Side-chain replacements in an antibody Fv against an acyl carrier protein

The target is an acyl carrier protein from Streptomycetaceae: MTDQQQPAPAIHPRLRDLLVHELRIEPDALNPTSTLAAIGLDSLAEVELSVLLTEEFGTPVTEDQITGLHTLENLNRFFISTSQEG

The starting Fv, numbered sequentially along its heavy (H:) and light (L:) chains, is: VH: EVQLVESGGGLVKPGGSLRLSCAASGYTFEDYFIHWVRQAPGKGLEWIGYIWLLAGLIHYNEKFKTRFTISVDKAKNSAYLQMNSLRAEDTAVYYCTRDSSYNQALEYWGQGTLVTVSS VL: DIQMTQSPSSLSASVGDRVTITCRASEDIYGYLAWYQQKPGKVPKLLIYDASTLQTGVPSRFSGTGSGTDYTLTISSLQPEDVATYFCQQAVSRSWTFGQGTKLEIK

Predicted structure:
């Protein structure tokens, strides 16, 4: 039942892996337009995510940066935009 | 309706400086990336860099990082490209562009502003 | 940076022809690829994003396919208004790269 709407953007496979396997977010909760709170990313999980992303990128990522993104789609865009290529 | 209007282009001598402006309207300025892209006469597109105010991210093509600076004035819904130490090869039309809501693509383009670097 | 190489650099085709333009990335870009059309004297226009999704308002004769490092733009039946230069662009990381462009003309 998806008429004129664009499909929701795919979540980057590596970000999806971190959310599901490291933070134990339910895969069915990963709707891109959902708020981070709605997918189950509470303040403790945001701190944990900031540590995981800091390790992933090799540069500091703060929980305030994550909190400020508000939605999963913004977190995904942040992830892609902060990723370094080979 | 989303609109991007560049200004500030013109003739400048080698070694000079110029600041380009991009006035944005029709959307929430901080929510989207603003990119600068240039095109030399008869040549292809060259990505300069972007700013995403919501996330506090600014990234540059390494080619320009030492000479070009991107900044914003949120109160004016405007982005700027400061260009220093200009060279003849910087002669180009300069575009500001905005990404789309859900993907890493340049959906909206301004009309461009011409910068000519010549003695 | 990821290098984007388009082929051919230019081509000439007849109205009604099937036209194929390719774009090769120097490393896997996971489908984070866009195609742009720039008609003579005009600003670039987004055609396709995420390798295969048509932007709103783009005619269905345009299509995109590909994965990994190899991507293709196809025009199923060339029309006179398709005279343009076509660019691919990757956005798989914080540095964005355009291909060098493919100039398409009508015979």
């Amino acid at each position: 039942m998806t008429d004129q709407q664009q499909p929701a953007p795919a979540i980057h496979p590596r970000l999806r892996d971190l959310l599901v396997h490291e933070l134990r977010i339910e895969p069915d909760a990963l709707n891109p337009t959902s708020t981070l709170a709605a997918i189950g990313l509470d303040s403790l999980a945001e701190v944990e995510l900031s540590v995981l992303l800091t390790e992933e990128f090799g540069t500091p990522v703060t929980e305030d940066q994550i909190t400020g993104l508000h939605t999963l789609e913004n977190l995904n865009r942040f992830f892609i935009s902060t990723s370094q290529e080979g | 309706e989303v609109q991007l209007v560049e200004s500030g282009g013109g003739l400048v001598k080698p070694g000079g400086s110029l600041r380009l402006s991009c006035a944005a309207s029709g959307y929430t300025f901080e929510d989207y990336f603003i990119h600068w892209v240039r095109q030399a006469p008869g040549k292809g597109l060259e990505w300069i860099g972007y700013i995403w105010l919501l996330a506090g991210l600014i990234h540059y093509n390494e080619k320009f990082k030492t000479r070009f600076t991107i900044s914003v004035d949120k109160a004016k819904n405007s982005a700027y490209l400061q260009m220093n130490s200009l060279r003849a090869e910087d002669t180009a039309v300069y575009y500001c562009t905005r990404d789309s809501s859900y993907n890493q693509a340049l959906e909206y383009w301004g009309q461009g502003t011409l910068v000519t670097v010549s003695s | 940076d990821i290098q984007m190489t388009q082929s051919p650099s230019s081509l000439s085709a007849s109205v009604g022809d099937r036209v194929t333009i390719t774009c090769r990335a120097s490393e896997d870009i996971y489908g984070y690829l866009a195609w742009y059309q720039q008609k003579p004297g005009k600003v670039p226009k987004l055609l396709i994003y995420d390798a295969s999704t048509l932007q709103t308002g783009v005619p269905s004769r345009f299509s995109g396919t590909g994965s990994g490092t190899d991507y293709t733009l196809t025009i199923s039946s060339l029309q006179p208004e398709d005279v343009a230069t076509y660019f691919c662009q990757q956005a798989v990381s914080r540095s964005w790269t355009f291909g060098q462009g493919t100039k398409l003309e009508i015979k």

Every structure and outcome here reflects a computed view of the interface, and none comes from a laboratory measurement.

The first mutant combines H:L57I with H:Y102F and is a predicted gain for binding. H:Leu57 rests against Phe78 of the target (whose residues carry no prefix), while isoleucine, branching nearer the backbone, also reaches Ser81. H:Phe102 keeps the tyrosine's contact with Glu73 and adds Pro32, a nonpolar neighbor that may suit a ring without a hydroxyl. Either replacement could be responsible, and the gain comes despite lost hydrogen bonds from H:Tyr50 and H:His59 to the Ser81 backbone. This mutant becomes the parent, the design on which further replacements are made and judged.

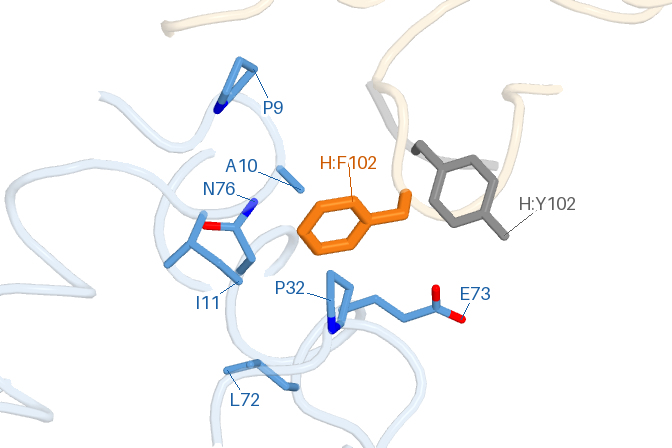
H:Y102F beside Pro32 and Glu73, with the old side chain in gray, the new one in orange and target residues in blue. In every panel, a dashed line is a polar contact in that particular model; the text follows the consensus of the predictions, so the two can differ.

Relative to the parent, H:D99E with L:V92N is predicted to bind worse. The longer acid at H:99 retains the salt bridge to Arg77. At L:92, valine grazes His12 and Ile80, whereas the polar asparagine grazes Ile80 and Gln84. Elsewhere H:Ile57 loses Ser81 and L:Tyr32 loses Pro9, suggesting a looser fit. Neither replacement is kept.

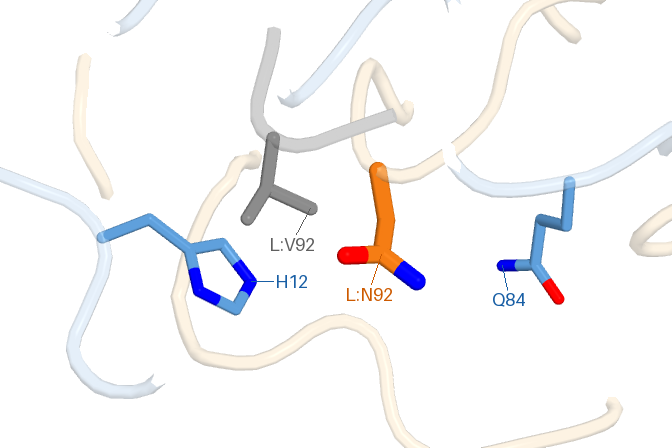
L:V92N with target residues His12 and Gln84.

The mutant carrying L:G31D and L:V92I is expected to bind the target better. Isoleucine at L:92 turns a glancing contact with His12 into real packing, plausibly because its extra carbon spans a gap. L:Tyr32 gives up its own packing on His12 and forms a hydrogen bond to the Ala10 backbone. L:Gly31 only brushes Pro9, and the aspartate has no stable partner, so its contribution is unclear. Both replacements enter the parent.

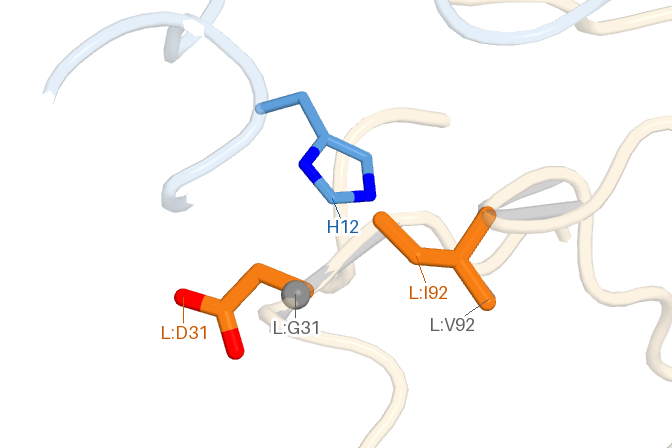
L:V92I and L:G31D, shown with His12 of the target.

Pairing H:D31A with L:I92V is a large predicted loss for binding. The return to valine weakens the contact with His12, which supports a role for the larger side chain. H:31 lies at the edge of Arg77 as either residue, but alanine removes a negative charge near that arginine, and this may also matter. The parent stands.

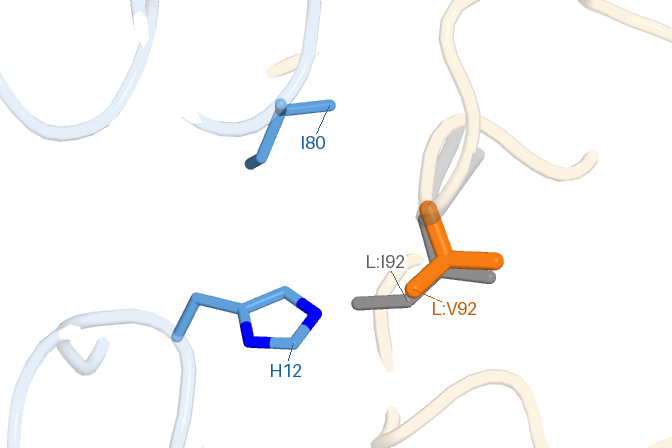
L:I92V near target residues His12 and Ile80.

Compared with the parent, H:S100T plus L:R94L is expected to bind far worse. In the parent, H:Ser100 lightly touches Arg77, while L:Arg94 lies against Ser81 and Gln84 and hydrogen bonds to the Ser83 backbone. The mutant cannot be placed reliably on the target, so there are no new contacts to explain the loss. It is discarded.

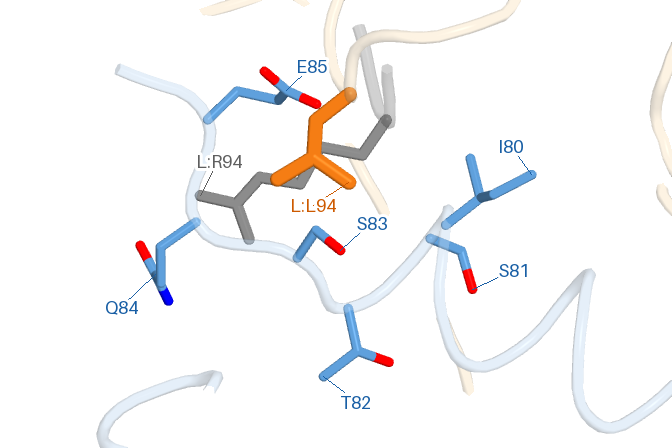
L:R94L laid onto the parent's pose, beside the target stretch from Ile80 to Glu85.

The H:I57V and L:Y49L mutant is predicted to bind better. Valine keeps the early branch of isoleucine and still meets both Phe78 and Ser81. In the framework, L:Tyr49 skims Gln6, whereas leucine makes no lasting contact. H:Phe102 gains packing against Ala10 and Pro32, although L:Arg94 loses its hydrogen bond to Ser83. The benefit may therefore be indirect, arising from a small shift in how the Fv sits. Both replacements are carried forward.

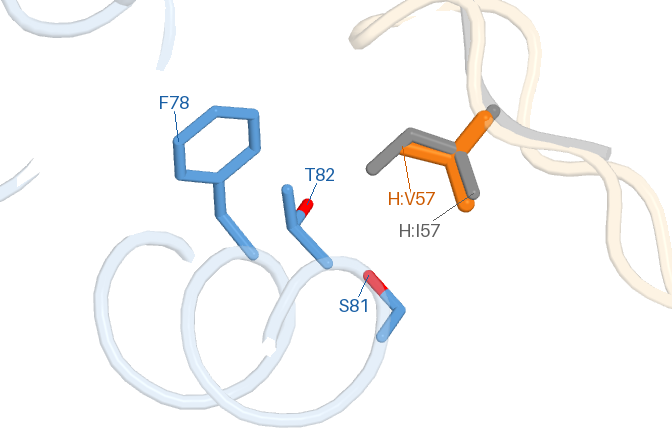
H:I57V with Phe78, Ser81 and Thr82 of the target.

L:S52P together with L:I92L is a computed loss for binding. Neither serine nor proline at L:52 engages the target, and leucine at L:92 meets His12 as isoleucine does, so the contacts do not explain the result. Proline may strain its loop, or leucine's shape may fit less well. The parent is retained.

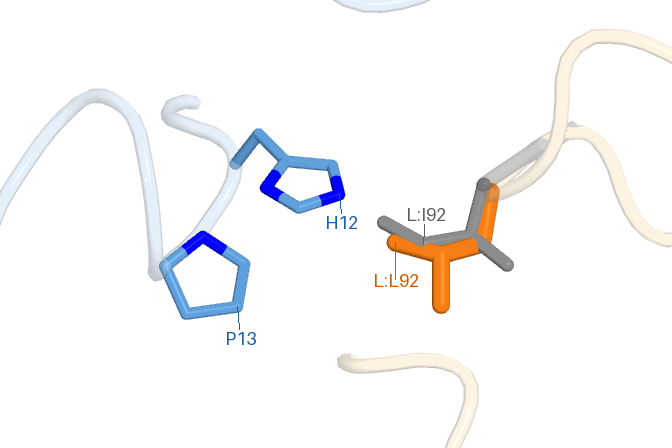
L:I92L next to target residues His12 and Pro13.

Against the parent, H:S101R with L:Y32E is predicted to bind much worse. L:Tyr32 normally packs against Pro9 and Ile80 and hydrogen bonds to Asn76 and the backbone of Ala10 and His12. Glutamate is unlikely to reproduce that combination of ring and hydroxyl. Arginine at H:101 also puts bulk and positive charge where serine just reaches Glu73 and Arg77. With no dependable model of the mutant complex, both explanations remain conjecture, and the pair is dropped.

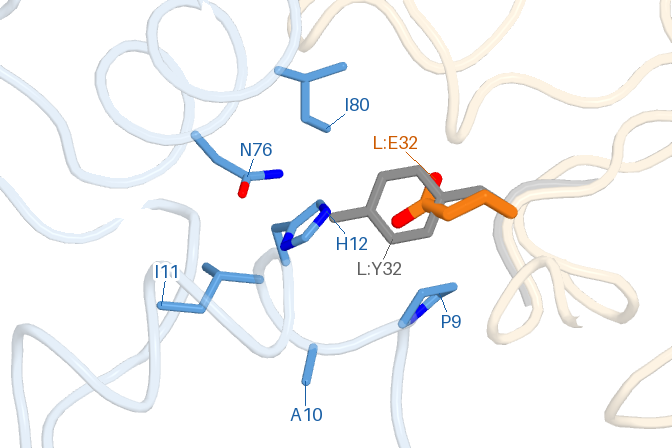
L:Y32E superimposed on the parent's pose, among target residues Pro9 to His12, Asn76 and Ile80.

The mutant with H:Y50F and L:R94L is expected to bind worse. Both positions still contact Ser81, and L:Trp96 joins them, but the backbone of H:Ser100 loses its hydrogen bond to Arg77. Each replacement strips a polar group from beside a serine, which may be unfavorable even when packing survives. Neither is adopted.

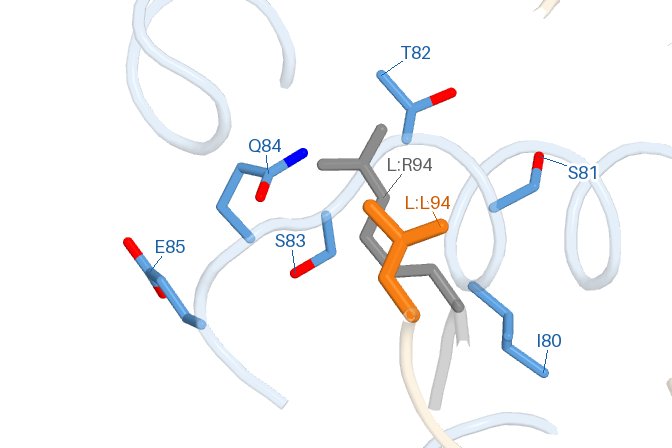
L:R94L alongside target residues Ile80 to Glu85.

H:V57I combined with L:A91G is predicted to be binding-neutral. Isoleucine covers Phe78 and Ser81 as valine does, and L:91 stays at the margin of Ile80 with or without its methyl group. Glu85 gains a hydrogen bond from L:Ser95 but also approaches the like-charged L:Asp1, effects that may cancel. Valine and isoleucine both seem acceptable at H:57, and the parent keeps valine and L:Ala91.

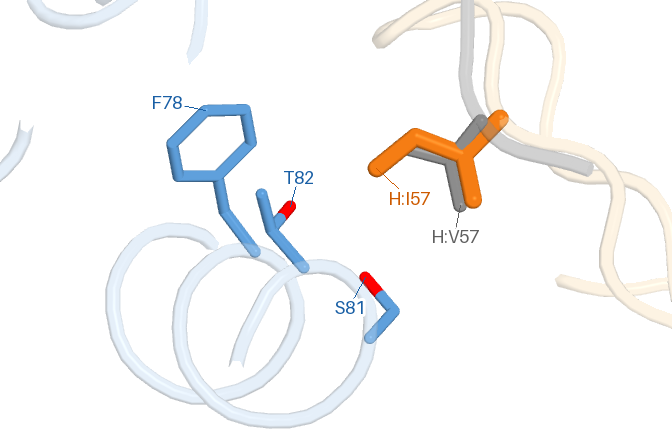
H:V57I facing target residues Phe78, Ser81 and Thr82.

Relative to the parent, H:S101G with H:Q104P is expected to bind less well. Glycine makes a backbone hydrogen bond to Arg77, which serine only grazes, and proline at H:104 leaves the glutamine's partner, Ile80, for Arg77. Meanwhile H:Phe102 loses Ala10, and the hydrogen bonds from H:Asp31 to Arg77 and from L:Tyr32 to His12 disappear. Glycine and proline both alter backbone preferences, so a reshaped loop is a plausible cause. The parent is unchanged.

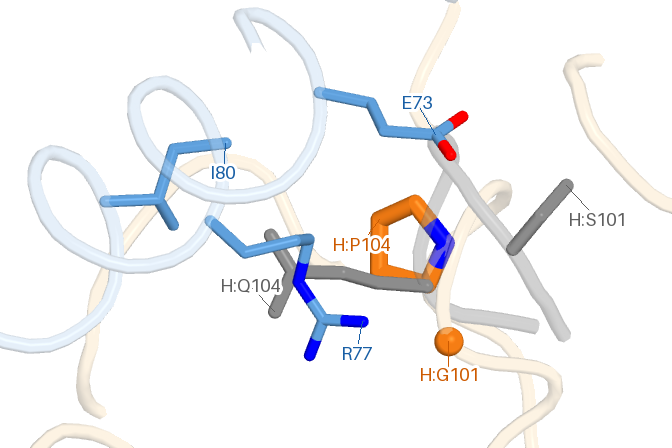
H:Q104P and H:S101G with Glu73, Arg77 and Ile80 of the target.

The L:D50N and L:R94Y mutant is predicted to bind far worse. Yet asparagine sits more closely on Pro9 than aspartate does, tyrosine extends beyond Ser81 to Ser83, Gln84 and Glu85, and H:His59 gains a hydrogen bond to the Ser81 backbone. These added contacts do not account for the outcome. Removing the charged side chains may carry a cost that the extra packing cannot repay. The mutant is set aside.

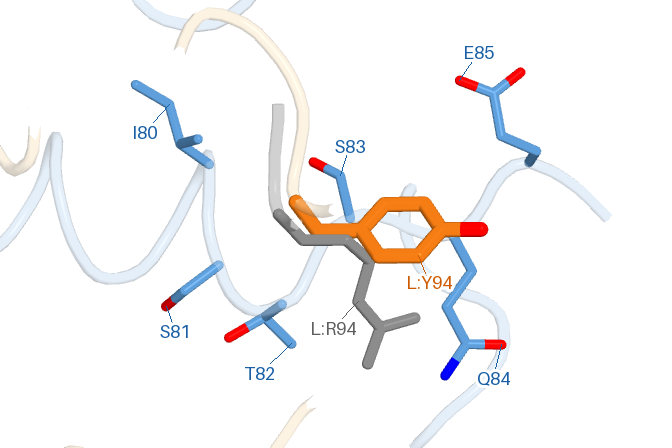
L:R94Y against the target segment from Ile80 to Glu85.

H:V57L with H:N103D is a large computed loss for binding. Leucine holds Phe78 but misses Ser81, as it does in the starting design, consistent with a preference for early branching at H:57. Aspartate at H:103 reaches Arg77, whereas asparagine has no steady partner. That pairing looks attractive, but burying another acid near H:Asp99 could be costly. The effects cannot be separated, and neither replacement is kept.

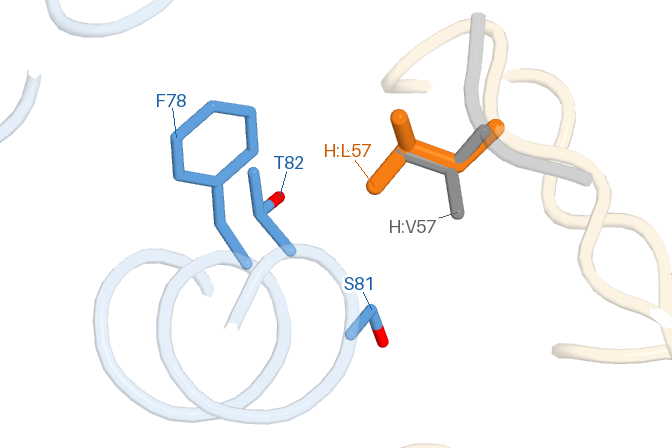
H:V57L beside Phe78, Ser81 and Thr82 of the target.

Compared with the parent, H:F102Y plus L:Y32W is expected to bind far worse. H:Phe102 nestles among Ala10, Ile11, Pro32, Glu73 and Asn76, while tyrosine meets only Pro9 and Glu73, as though the hydroxyl keeps the ring out of that hollow. Tryptophan at L:32 packs against Ala10 and Ile80 but makes none of the tyrosine's hydrogen bonds. Even exchanges among aromatic residues can evidently be disruptive, and the parent stays.

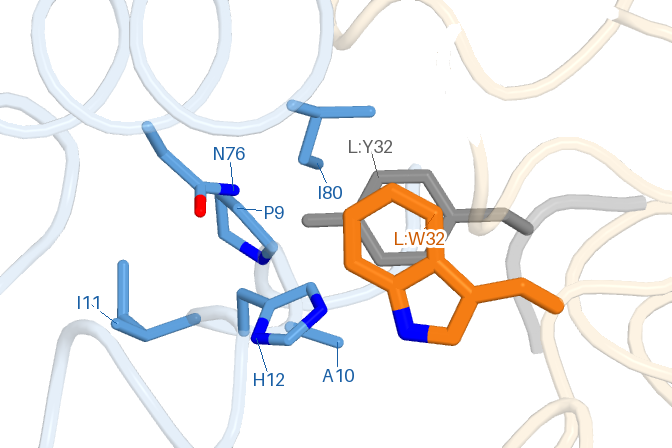
L:Y32W among target residues Pro9 to His12, Asn76 and Ile80.

The mutant bearing H:F33Y and L:Y30F is predicted to bind worse. H:Tyr33 preserves the packing on Arg77 and Ser81 and adds hydrogen bonds to Ser81 and the Arg77 backbone, while L:30 rests on Pro13 with either ring. The cost may lie elsewhere, since H:Phe102 shifts from Ala10 to Pro9 and L:Asp1 nears the negative Glu85. Both replacements are left behind.

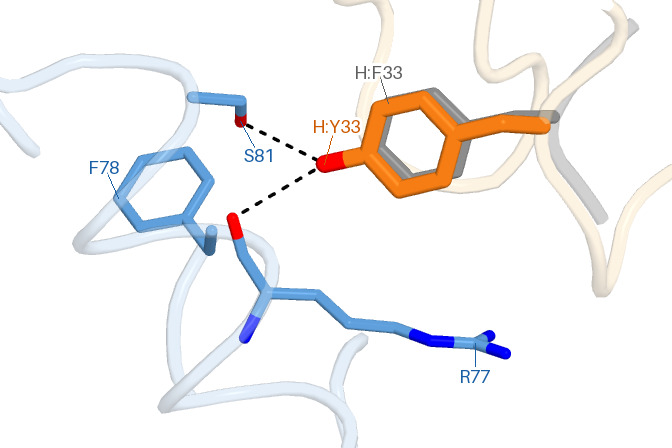
H:F33Y with target residues Arg77, Phe78 and Ser81.

H:D99T paired with H:S100N is a large predicted loss for binding. Threonine cannot replace the aspartate's salt bridge to Arg77 and loses touch with the target. Asparagine at H:100 merely brushes that arginine, without the backbone hydrogen bond that serine makes. New contacts elsewhere, including H:Phe102 with Ala8 and Pro9, do not compensate, which suggests that holding Arg77 is central. The parent is retained.

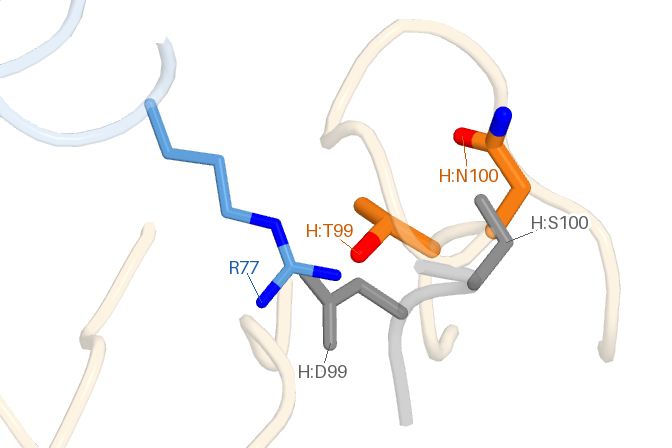
H:S100N and H:D99T around Arg77 of the target.

Relative to the parent, H:Y50T with H:F102K is predicted to bind worse. Threonine falls short of Ser81, which the tyrosine reaches. Lysine abandons the phenylalanine's hollow and only skims Glu73, so an opposite charge appears a poor substitute for a fitted ring. H:His59 picks up Ser81, but the hydrogen bonds from H:Ser100 to Arg77 and from L:Tyr32 to Ala10 are lost. The pair is not carried forward.

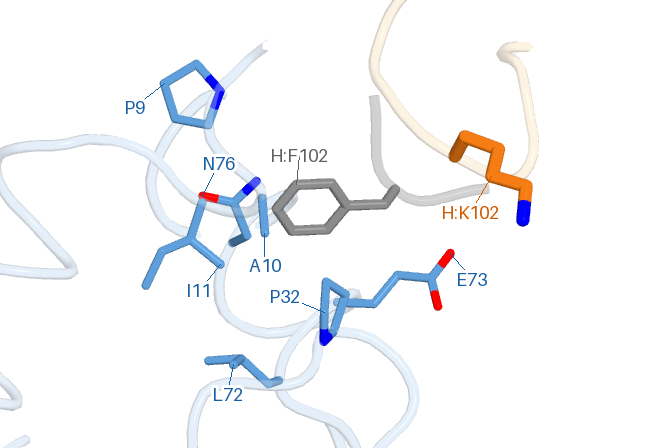
H:F102K with target residues including Ala10, Ile11, Pro32, Glu73 and Asn76.

The H:Y50I and L:A91I mutant is expected to bind less well. Isoleucine at H:50 retains only a faint contact with Ser81, and at L:91 it engages Ile80 no more than alanine does. H:His59 and L:Trp96 gain contact with Ser81, but H:Asp31 loses its hydrogen bond to Arg77 and H:Phe102 loses Ala10. The redistributed bulk may unsettle the fit, and the parent stands.

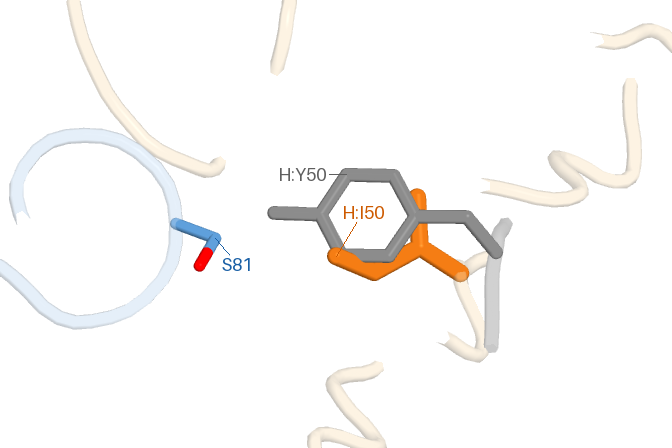
H:Y50I beside Ser81 of the target.

The best design overall carries H:L57V, H:Y102F, L:G31D, L:Y49L and L:V92I, and is predicted to bind far better than the starting Fv, with a confidently modelled interface: VH: EVQLVESGGGLVKPGGSLRLSCAASGYTFEDYFIHWVRQAPGKGLEWIGYIWLLAGVIHYNEKFKTRFTISVDKAKNSAYLQMNSLRAEDTAVYYCTRDSSFNQALEYWGQGTLVTVSS VL: DIQMTQSPSSLSASVGDRVTITCRASEDIYDYLAWYQQKPGKVPKLLILDASTLQTGVPSRFSGTGSGTDYTLTISSLQPEDVATYFCQQAISRSWTFGQGTKLEIK

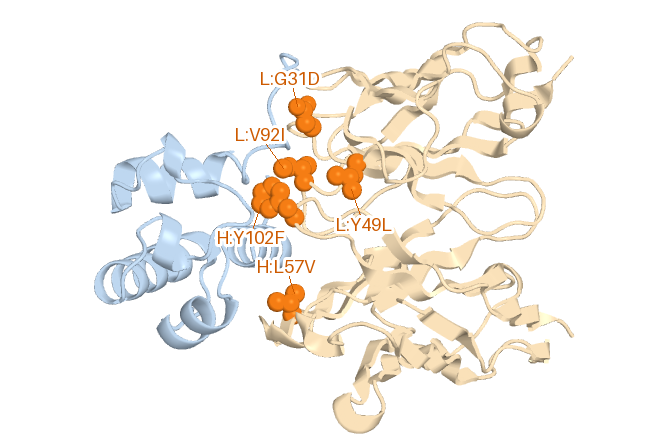
The whole final complex, with the target in pale blue, the binder in pale orange and side chains that differ from the start as orange spheres.

The predictions favor a binder that grips the target's helical face from Glu73 to Ser81 together with the neighboring stretch from Pro9 to Pro13. Arg77 is best met by aspartate at H:99, supported by backbone hydrogen bonds from H:31 and H:100 and by the rings of H:Phe33 and H:Trp52. The hollow by Ala10, Ile11 and Pro32 favors phenylalanine at H:102, while L:32 favors tyrosine, which can both pack and hydrogen bond. Valine or isoleucine at H:57 spans Phe78 and Ser81, and isoleucine at L:92 suits His12. H:Tyr50 and L:Arg94 are preferred beside Ser81, and H:Gln104 beside Ile80.

Because the replacements come in pairs, these individual preferences are inferences. With that caution, the predictions argue against removing the acid at H:99, placing a hydroxyl or charge at H:102, replacing L:Tyr32 or L:Arg94, using leucine at H:57 or L:92, and introducing glycine and proline into the loop around H:102. They favor preserving this fitted core over adding contacts at its edges.